# Refining a minibinder against an Armatimonadota ATPase

The target is an ATPase from Armatimonadota, or possibly one domain of it: MEIKIHEIIVELDINQTQQNVWDAMLNRLPEWWPADFVGFPGKGKVKFEPVAGGRLYKETEEGGQLMWGNVVGIYPGEAIEISSIVTPAFGGPSLNFIRMALLGETGGVTKFRLSNTVMGHMSAEGEGSVTEGWQYLFGGLKTYCEAN

The starting binder has 75 residues: SRLANVPVMPPHMGSFEQIREIVEIVLEEIPPGPDKDEIRRLFREVEEARAAGAPPKEVGRLKFLVMRAIAEALQ

A model of the two together, with the target as the first chain:
């Protein structure tokens, strides 16, 4: 079986200033990142450490923890890069690199791009599921920014 | 319980067979009600789309919806 590189790109226009979208990404990620998008059944809280090597993870009331990924880079006002491992149980193994990027502001509207580079196996059905997931997740960022 | 280790996350990269296994465990373990009915209905949509030869990315979107319904039911 051959390991391949796949790329998924999702773009959104967010009716909010780039500075405020950046603040939501860097400082308020747990307020809009859904806990079930970390995995791990049951109620829990999303935690985010916005520093290089910092964790994005879920913690349950029973003390369970599951890491979604680690911060690779913080590019102030422009991008946050995260690495994530998808285990076989979630359809991996794959290595995932995620870049949440702000591409500029025009007329109070910020252009956002999510780039997900996947190294490993991903079927066309898997790609469809992951693409839908990104659209849903970052649609939540859009809604959050536009209401706050 | 069998639910404690189910790898539930809405954007699941798994094959149809992995998703099917997850759905079977969940439907066995959760009580009757609207959540169970919705999961069953959405999974039937995945099965029907595959049988009809729907585009793989569309089948993937339907799989996302099944997994999201499961994640919500297990909250």
């Amino acid at each position: 079986m051959e390991i391949k590189i796949h790329e998924i790109i999702v773009e959104l226009d967010i009716n909010q200033t780039q500075q405020n979208v950046w603040d939501a990404m860097l400082n308020r990620l747990p307020e809009w990142w859904p806990a079930d998008f970390v995995g791990f059944p049951g109620k829990g809280k999303v935690k985010f450490e916005p520093v290089a090597g910092g964790r994005l993870y879920k913690e349950t009331e029973e003390g369970g923890q599951l890491m979604w990924g680690n911060v690779v880079g913080i590019y102030p006002g422009e991008a946050i890069e995260i690495s994530s491992i998808v285990t076989p149980a979630f359809g991996g193994p794959s290595l995932n690199f995620i870049r949440m990027a702000l591409l500029g502001e025009t007329g109070g509207v910020t252009k956002f791009r999510l780039s997900n580079t996947v190294m490993g196996h991903m079927s066309a059905e898997g790609e469809g599921s992951v693409t839908e997931g990104w659209q849903y997740l970052f649609g939540g960022l859009k809604t959050y920014c536009e209401a706050n | 319980s069998r639910l404690a280790n189910v790898p539930v996350m809405p954007p699941h990269m798994g094959s149809f067979e992995q998703i099917r296994e997850i759905v079977e465990i969940v439907l066995e373990e959760i009580p009757p009600g609207p959540d169970k009915d919705e999961i069953r209905r959405l999974f039937r949509e995945v099965e029907e789309a595959r049988a009809a030869g729907a585009p793989p990315k569309e089948v993937g979107r339907l799989k996302f919806l099944v997994m999201r319904a499961i994640a919500e039911a297990l909250q």

The binder meets the site with two main elements. Its N-terminal loop runs over target Phe37 and Phe90 and sets binder Met13 among target Val86, Val118, Met122 and Val130. Its third helix follows a target helical stretch bearing Glu125, Glu132, Gly133 and Tyr136, then reaches target Asp36 in a nearby loop.

All structures and binding effects here are computed, not measured. Each mutant is made from, and compared with, the parent, meaning the best binder so far.

## 1. p.Phe64Arg

Binder Phe64, in helix 3, rests against target Phe37, Ser129, Glu132, Gly133 and Tyr136. With p.Phe64Arg, predicted binding deteriorates sharply versus the parent. No reliable bound structure emerges. This partly aromatic patch probably suits a ring better than a flexible, charged chain. The parent stays.

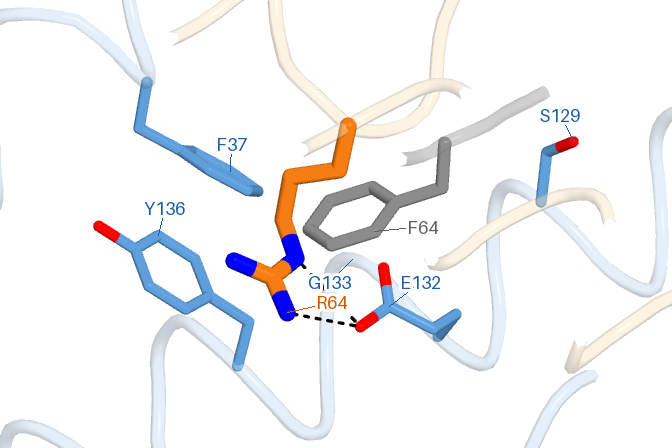
Close-up of p.Phe64Arg, with the old side chain gray, the new one orange, and target Phe37, Ser129, Glu132, Gly133 and Tyr136 blue. Only one of the repeated predictions is pictured each time, with dashes for its possible hydrogen bonds; a bond that most other predictions lack is treated as absent in the text.

## 2. p.Gly14Gln + p.Gly60Thr + p.Arg61Leu + p.Phe64His

In the binder's loop, Gly14 grazes target Phe90 and Gly91. In helix 3, Gly60 skims target Glu125, Gly128 and Ser129, Arg61 meets target Glu132, and Phe64 covers the aromatic patch. Once these mutations are made, the modelled interaction is severely undermined, and the binder cannot be placed with confidence. Crowding at the glycine positions or loss of the phenyl ring could be responsible. None is kept.

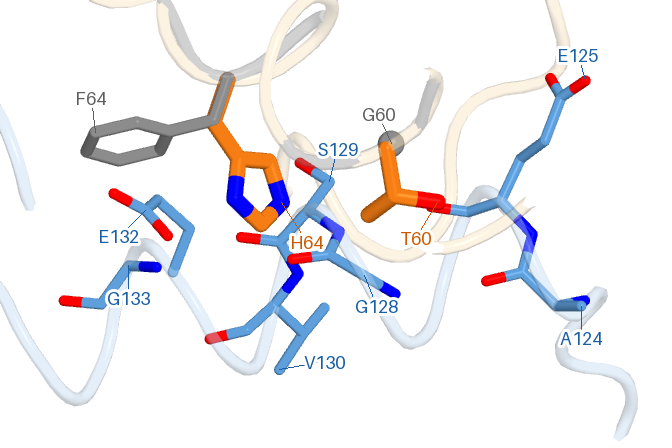
Mutations p.Phe64His + p.Gly60Thr laid onto the parent's pose, near target Glu125, Gly128, Ser129 and Gly133.

## 3. p.Arg68Lys

Arg68, in binder helix 3, leans on target Tyr136. In this binder, p.Arg68Lys does not appreciably alter predicted binding. Lysine keeps the contact, suggesting that either long, basic side chain can lie against the ring. The parent retains arginine.

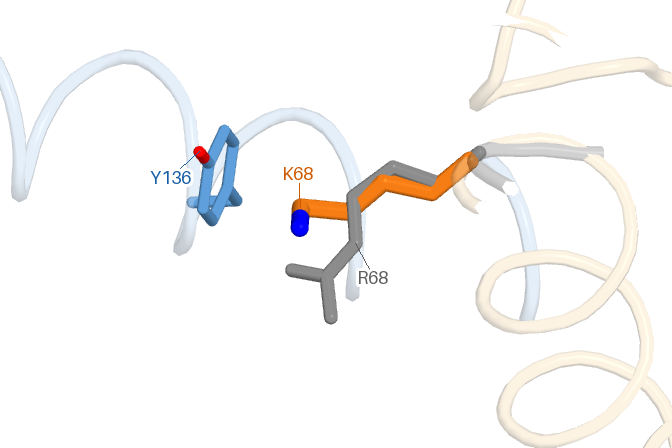
Mutation p.Arg68Lys beside target Tyr136.

## 4. p.Arg61Tyr

Binder Arg61 lies against Glu132 on the target helix. Predicted engagement of the target by the p.Arg61Tyr mutant wanes greatly, and the parent stays. No dependable complex shows why, but a bulky, rigid ring may fit poorly where a flexible chain lay.

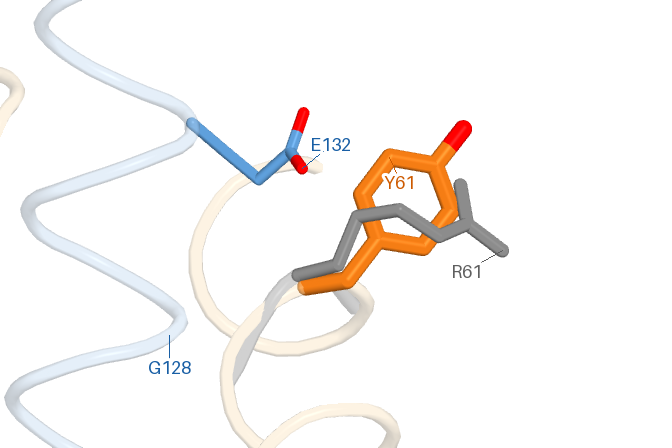
Mutation p.Arg61Tyr with target Gly128 and Glu132.

## 5. p.Gly14Ser

Gly14, in the binder's loop, only brushes target Phe90 and Gly91. The binder bearing p.Gly14Ser is expected to stick worse than the parent. Serine finds no lasting contact. Binder His12 and Gly60 gain contacts, but Pro7 leaves target Ala89 and Phe90, and binder Pro10 leaves target Asp36. Glycine may permit a backbone shape that seats the loop, and it stays.

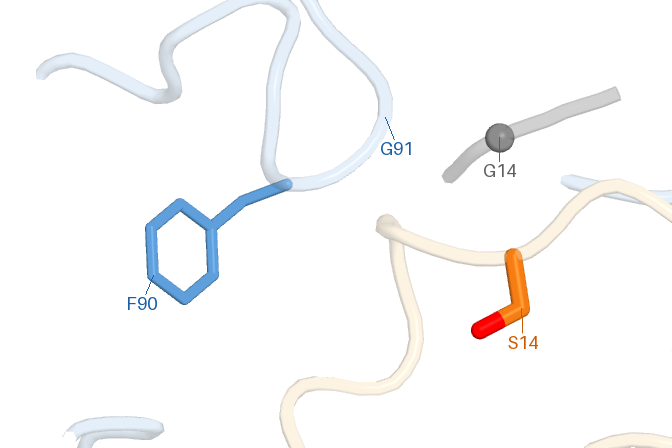
Mutation p.Gly14Ser near target Phe90 and Gly91.

## 6. p.Met13Leu + p.Arg61Gln + p.Phe64Arg + p.Arg68Lys

Binder Met13 occupies the largely nonpolar pocket around target Met122, while binder Arg61, Phe64 and Arg68 line the target helix at Glu132, Gly133 and Tyr136. Here is the call for this set: predicted binding is far down. The bound arrangement is uncertain, and the set is dropped. Since p.Phe64Arg is very damaging alone, it could account for the loss.

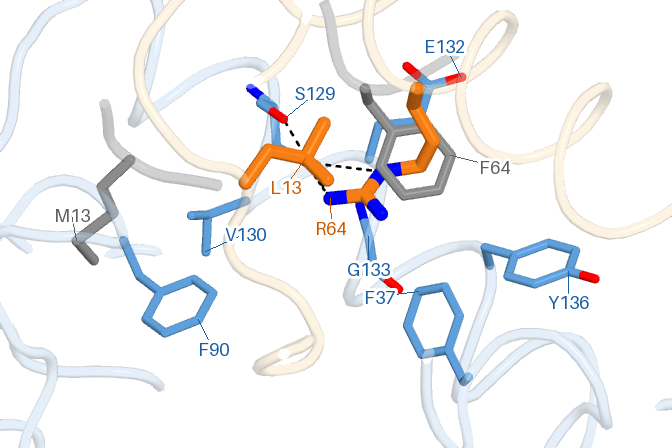
Mutations p.Phe64Arg + p.Met13Leu with target Phe37, Phe90, Val130 and Tyr136.

## 7. p.His12Phe

Binder loop residue His12 touches target Phe90 and hydrogen-bonds to the target backbone at Ala89 and Phe90. With p.His12Phe, predicted binding holds steady. Those bonds disappear, but the ring contact and a backbone bond to target Ser129 remain. Binder Val8 gains a backbone bond to target Gly39, while binder Met9 and Pro10 shed contacts. Gains and losses plausibly cancel, and histidine stays.

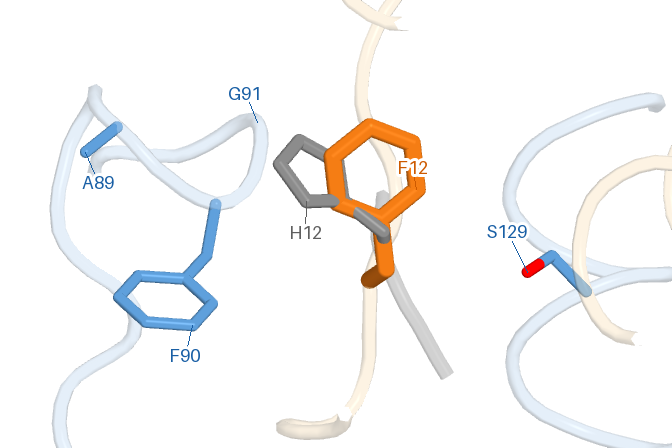
Mutation p.His12Phe among target Ala89, Phe90, Gly91 and Ser129.

## 8. p.Lys63Arg

Lys63, in binder helix 3, forms a salt bridge with target Glu125. Once p.Lys63Arg is made, the predicted interaction is strengthened. Arginine keeps the bridge and also lies against the glutamate, probably helped by its broad guanidinium group. Binder Pro11 reaches target Val130, and the hydrogen bond to target Ser129 shifts from the backbone of binder His12 to that of Gly60. This mutant becomes the parent.

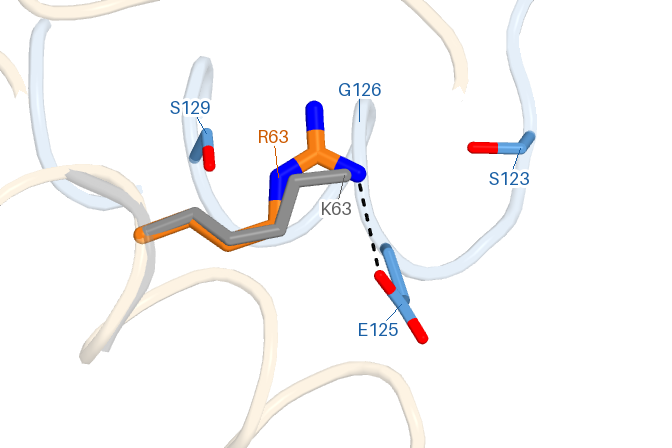
Mutation p.Lys63Arg with target Ser123, Glu125, Gly126 and Ser129.

## 9. p.Leu3Phe + p.Ala4Lys + p.Val8Ala + p.Arg61Asp

Binder Leu3 and Ala4 graze target Pro41, binder Val8 skims target Gly39, Phe40 and Phe90, and binder Arg61 meets target Glu132. In this binder, the combination greatly reduces predicted binding and leaves no trustworthy complex. Aspartate may repel target Glu132, though the loop mutations could also contribute. All are discarded.

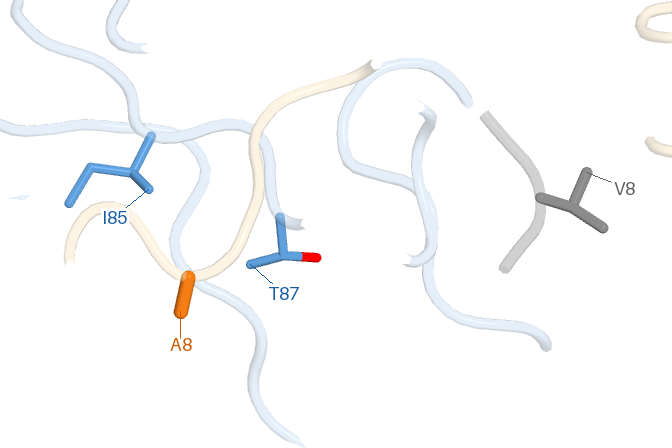
Mutation p.Val8Ala laid onto the parent's pose, with target Ile85 and Thr87.

## 10. p.Pro11Gly

Pro11, in the binder's loop, sits against target Phe37, Val130 and Gly133. Modelled engagement of the target by the p.Pro11Gly mutant intensifies. Glycine merely grazes target Ser129 and Val130, and binder Met13 loses target Val118, so the contacts do not explain the gain. Removing proline's ring may let the backbone relax. The mutation is carried forward.

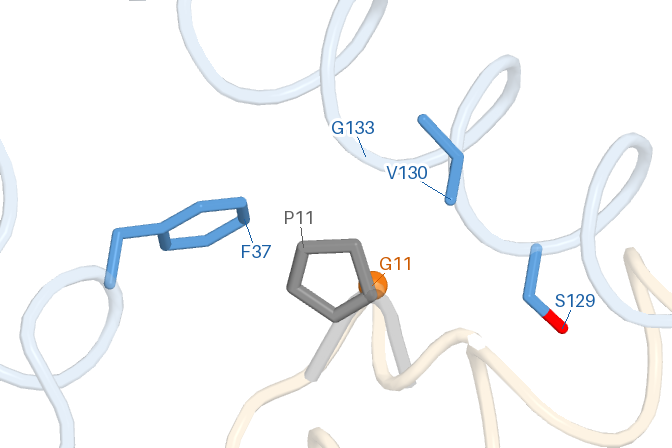
Mutation p.Pro11Gly near target Phe37, Ser129, Val130 and Gly133.

## 11. p.Arg61Gln

Binder Arg61 still rests on target Glu132. The binder bearing p.Arg61Gln is predicted to stick about as well as the parent. Glutamine hardly reaches the glutamate, which suggests that neither positive charge nor close contact is essential here. The parent is unchanged.

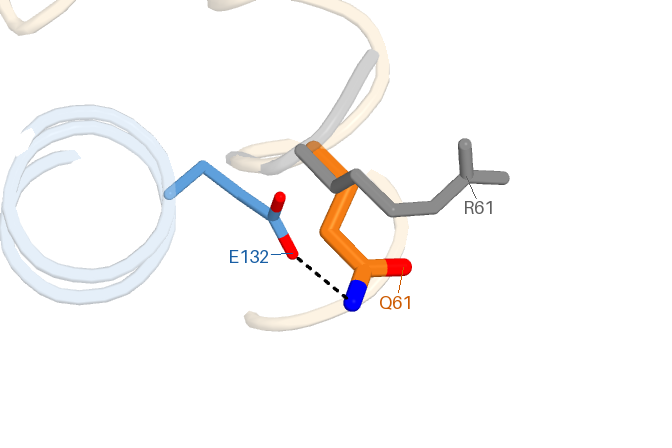
Mutation p.Arg61Gln beside target Glu132.

## 12. p.Gln18Asn + p.Pro56Ile + p.Val59Phe + p.Phe64Ile

Gln18, in binder helix 1, hydrogen-bonds to the backbone of target Pro88. In helix 3, Pro56 and Val59 together cover target Ala124 and Glu125, and binder Phe64 occupies the aromatic patch. The call for this set: predicted binding is steeply down, with no credible placement. A shorter amide, added bulk or the missing ring at position 64 might each matter. The parent stays.

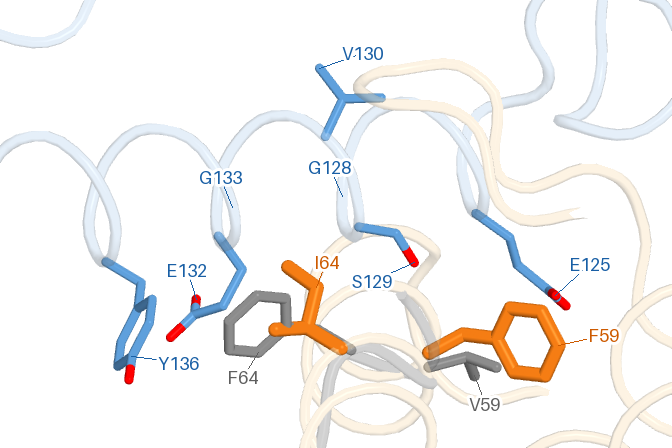
Mutations p.Phe64Ile + p.Val59Phe laid onto the parent's pose, along target Glu125, Ser129, Gly133 and Tyr136.

## 13. p.Met9Phe + p.Pro55Ser + p.Pro56Asn + p.Glu72Arg

Binder loop residue Met9 touches target Phe37, Val38 and Phe90, and binder Pro56 meets target Ala124 and Glu125. Binder Pro55, just before helix 3, and Glu72, late in it, have no stable partners. With these mutations, predicted binding improves over the parent.

Phe9 keeps methionine's contacts and adds target Gly39, and binder Arg72 forms a salt bridge with target Asp36. Binder Asn56 keeps proline's partners, Ser55 stays free, and Met13 regains target Val118 and adds backbone bonds to target Ser123. Aromatic packing and charge pairing are both plausible causes, but neither is isolated. This mutant becomes the parent.

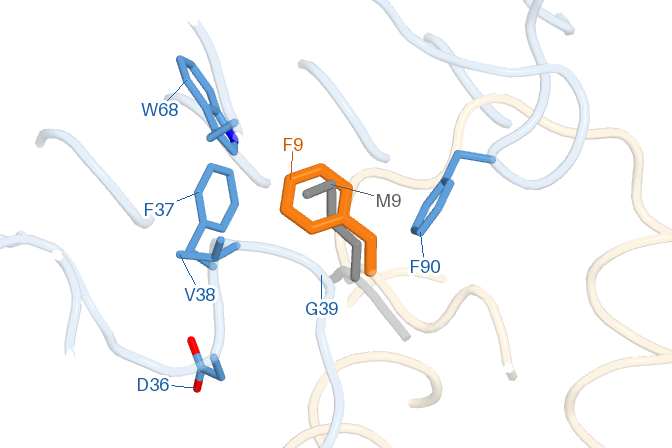
Mutation p.Met9Phe among target Phe37, Val38, Gly39, Trp68 and Phe90.

## 14. p.Pro10Ala + p.Arg68Lys + p.Ala71Thr + p.Gln75Glu

All four binder residues border target Asp36: Arg68 and Ala71 firmly from helix 3, Pro10 and terminal Gln75 lightly. Once these mutations are made, the predicted interaction is badly undermined. Binder Lys68 now forms a salt bridge with that aspartate, while Arg72 loses its own. Thr71 keeps its contact, and Ala10 and Glu75 hardly engage. Competition for the aspartate or extra negative charge nearby may contribute, though the contacts scarcely explain so large a loss. Nothing is kept.

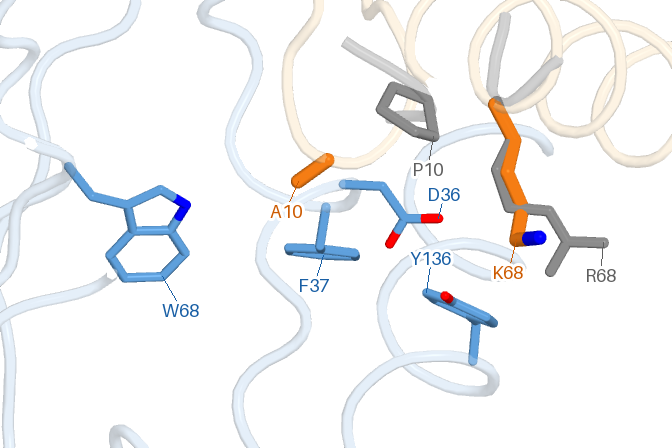
Mutations p.Arg68Lys + p.Pro10Ala with target Asp36, Phe37, Trp68 and Tyr136.

## 15. p.Val6Leu + p.Phe9Leu + p.Pro10Glu + p.Met13Lys

In the binder's loop, Val6 and Pro10 brush target Pro41 and Asp36, respectively. Binder Phe9 spans target Phe37, Val38, Gly39 and Phe90, and binder Met13 fills its pocket. In this binder, the set sharply reduces predicted binding and is dropped. Leu9 retains only target Phe90, binder Glu10 approaches the like charge of target Asp36, and binder Lys13 keeps methionine's contacts but brings charge among nonpolar residues. Any of these could be costly.

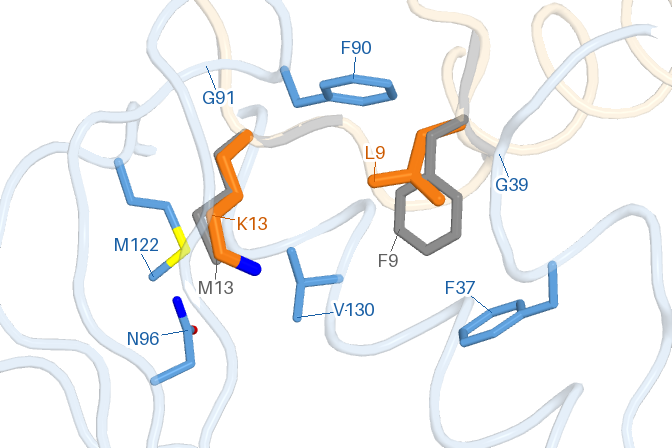
Mutations p.Met13Lys + p.Phe9Leu with target Phe37, Phe90, Met122 and Val130.

## 16. p.Arg50Trp

Arg50, in binder helix 2, forms a salt bridge with target Glu125. Computed engagement by the p.Arg50Trp mutant persists essentially unchanged. Tryptophan lies against the glutamate, which loses its bridges to binder positions 50 and 63 but gains a hydrogen bond from the backbone of binder Phe16. The new contacts may offset the lost charge pairs. Arginine stays.

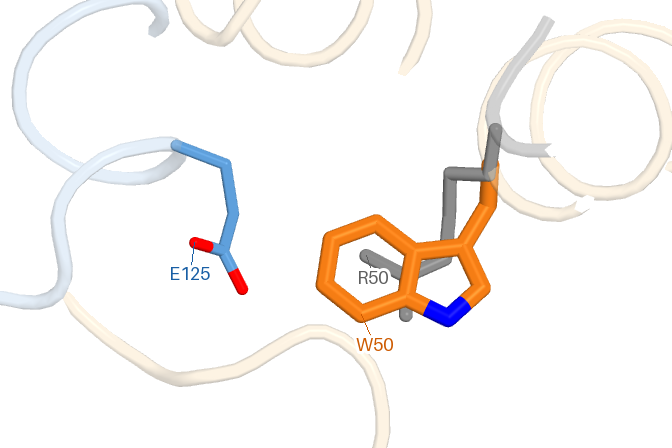
Mutation p.Arg50Trp beside target Glu125.

## 17. p.Arg50Lys + p.Asn56Gln + p.Arg61Met + p.Arg72Leu

Binder Arg50 and Arg72 pair with target Glu125 and Asp36, respectively. Binder Asn56 touches target Ala124 and Glu125, and binder Arg61 meets target Glu132. The binder bearing these mutations is expected to stick worse than the parent, which stays. Lys50 and Met61 preserve the old contacts, but Leu72 touches the aspartate without a salt bridge. Binder Gln56 and Phe9 lose target Glu125 and Gly39, respectively. The missing bridge is a reasonable but unproven cause.

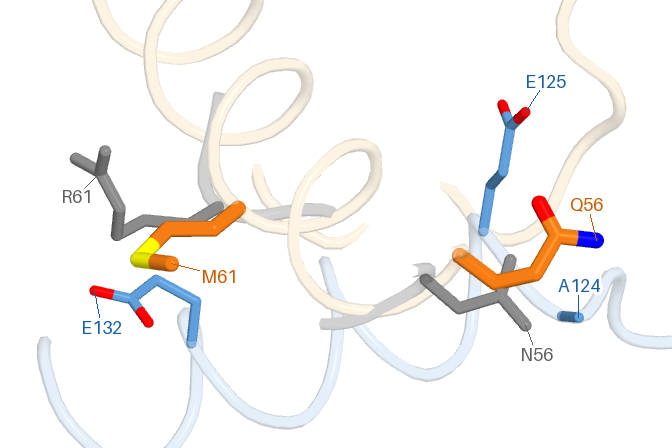
Mutations p.Asn56Gln + p.Arg61Met with target Ala124, Glu125 and Glu132.

## 18. p.Arg61Lys

From binder helix 3, Arg61 contacts target Glu132. Here is the call for p.Arg61Lys: predicted binding is flat. Lysine makes the same contact, probably because it is similarly long and flexible. The mutation is not adopted.

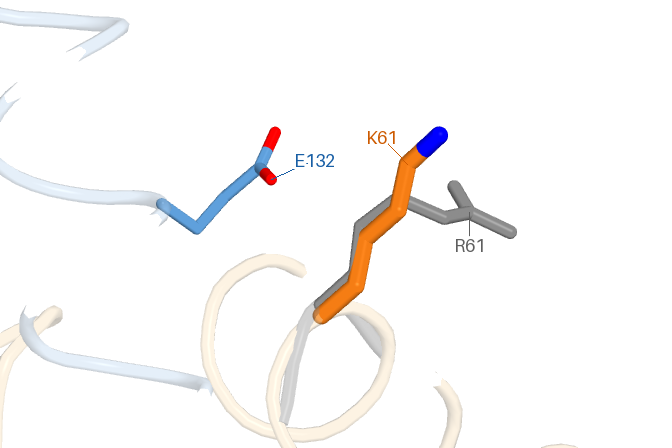
Mutation p.Arg61Lys next to target Glu132.

## 19. p.Met13Gln

Binder Met13 nestles among target Val86, Gly91, Val118, Met122 and Val130, with backbone bonds to target Phe90 and Ser123. With p.Met13Gln, predicted binding holds steady versus the parent. Glutamine keeps the backbone bonds and loses target Val118 and Val130, but hydrogen-bonds to target Ser94 and the backbone of target His121. These polar bonds seem to compensate for reduced packing. Methionine stays.

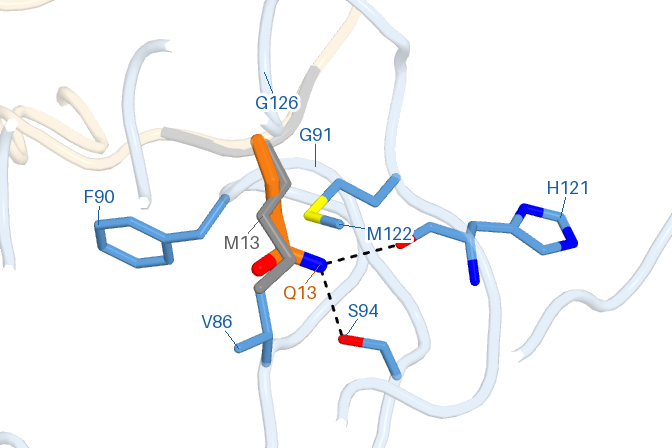
Mutation p.Met13Gln among target Val86, Phe90, Ser94, His121 and Met122.

## The resulting design and what the target favors

The best design is mutant 13, which is predicted to bind far better than the start. It carries p.Met9Phe + p.Pro11Gly + p.Pro55Ser + p.Pro56Asn + p.Lys63Arg + p.Glu72Arg, and its interface is modelled with confidence.

Its sequence is: SRLANVPVFPGHMGSFEQIREIVEIVLEEIPPGPDKDEIRRLFREVEEARAAGASNKEVGRLRFLVMRAIARALQ

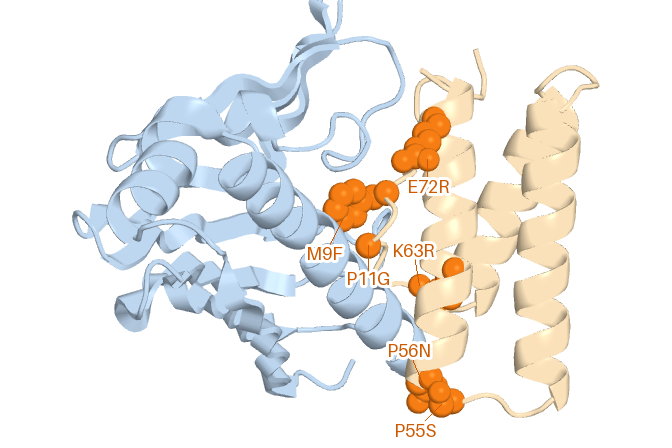
The whole final complex, with the target pale blue, the binder pale orange, and side chains that differ from the start as orange spheres.

In the binder's loop, the predictions favor glycine at positions 11 and 14, and an uncharged residue at 13, where methionine and glutamine both suit the pocket. Position 12 accepts histidine or phenylalanine against target Phe90. Phenylalanine at binder position 9 appears to suit target Phe37 and Phe90, although that evidence comes only from combined mutations.

Along binder helix 3, they favor phenylalanine at 64 over target Gly133 and Tyr136, arginine at 63 against target Glu125 and, less certainly, arginine at 72 against target Asp36. Not every positive charge is needed: binder position 61 accepts glutamine as well as arginine or lysine, and position 50 accepts tryptophan.

The predictions argue directly against arginine at binder position 64, tyrosine at 61 and serine at 14. More tentatively, the combined mutants warn against other replacements for Phe64, a charge in the pocket at position 13, and acidic side chains facing target Asp36 or Glu132.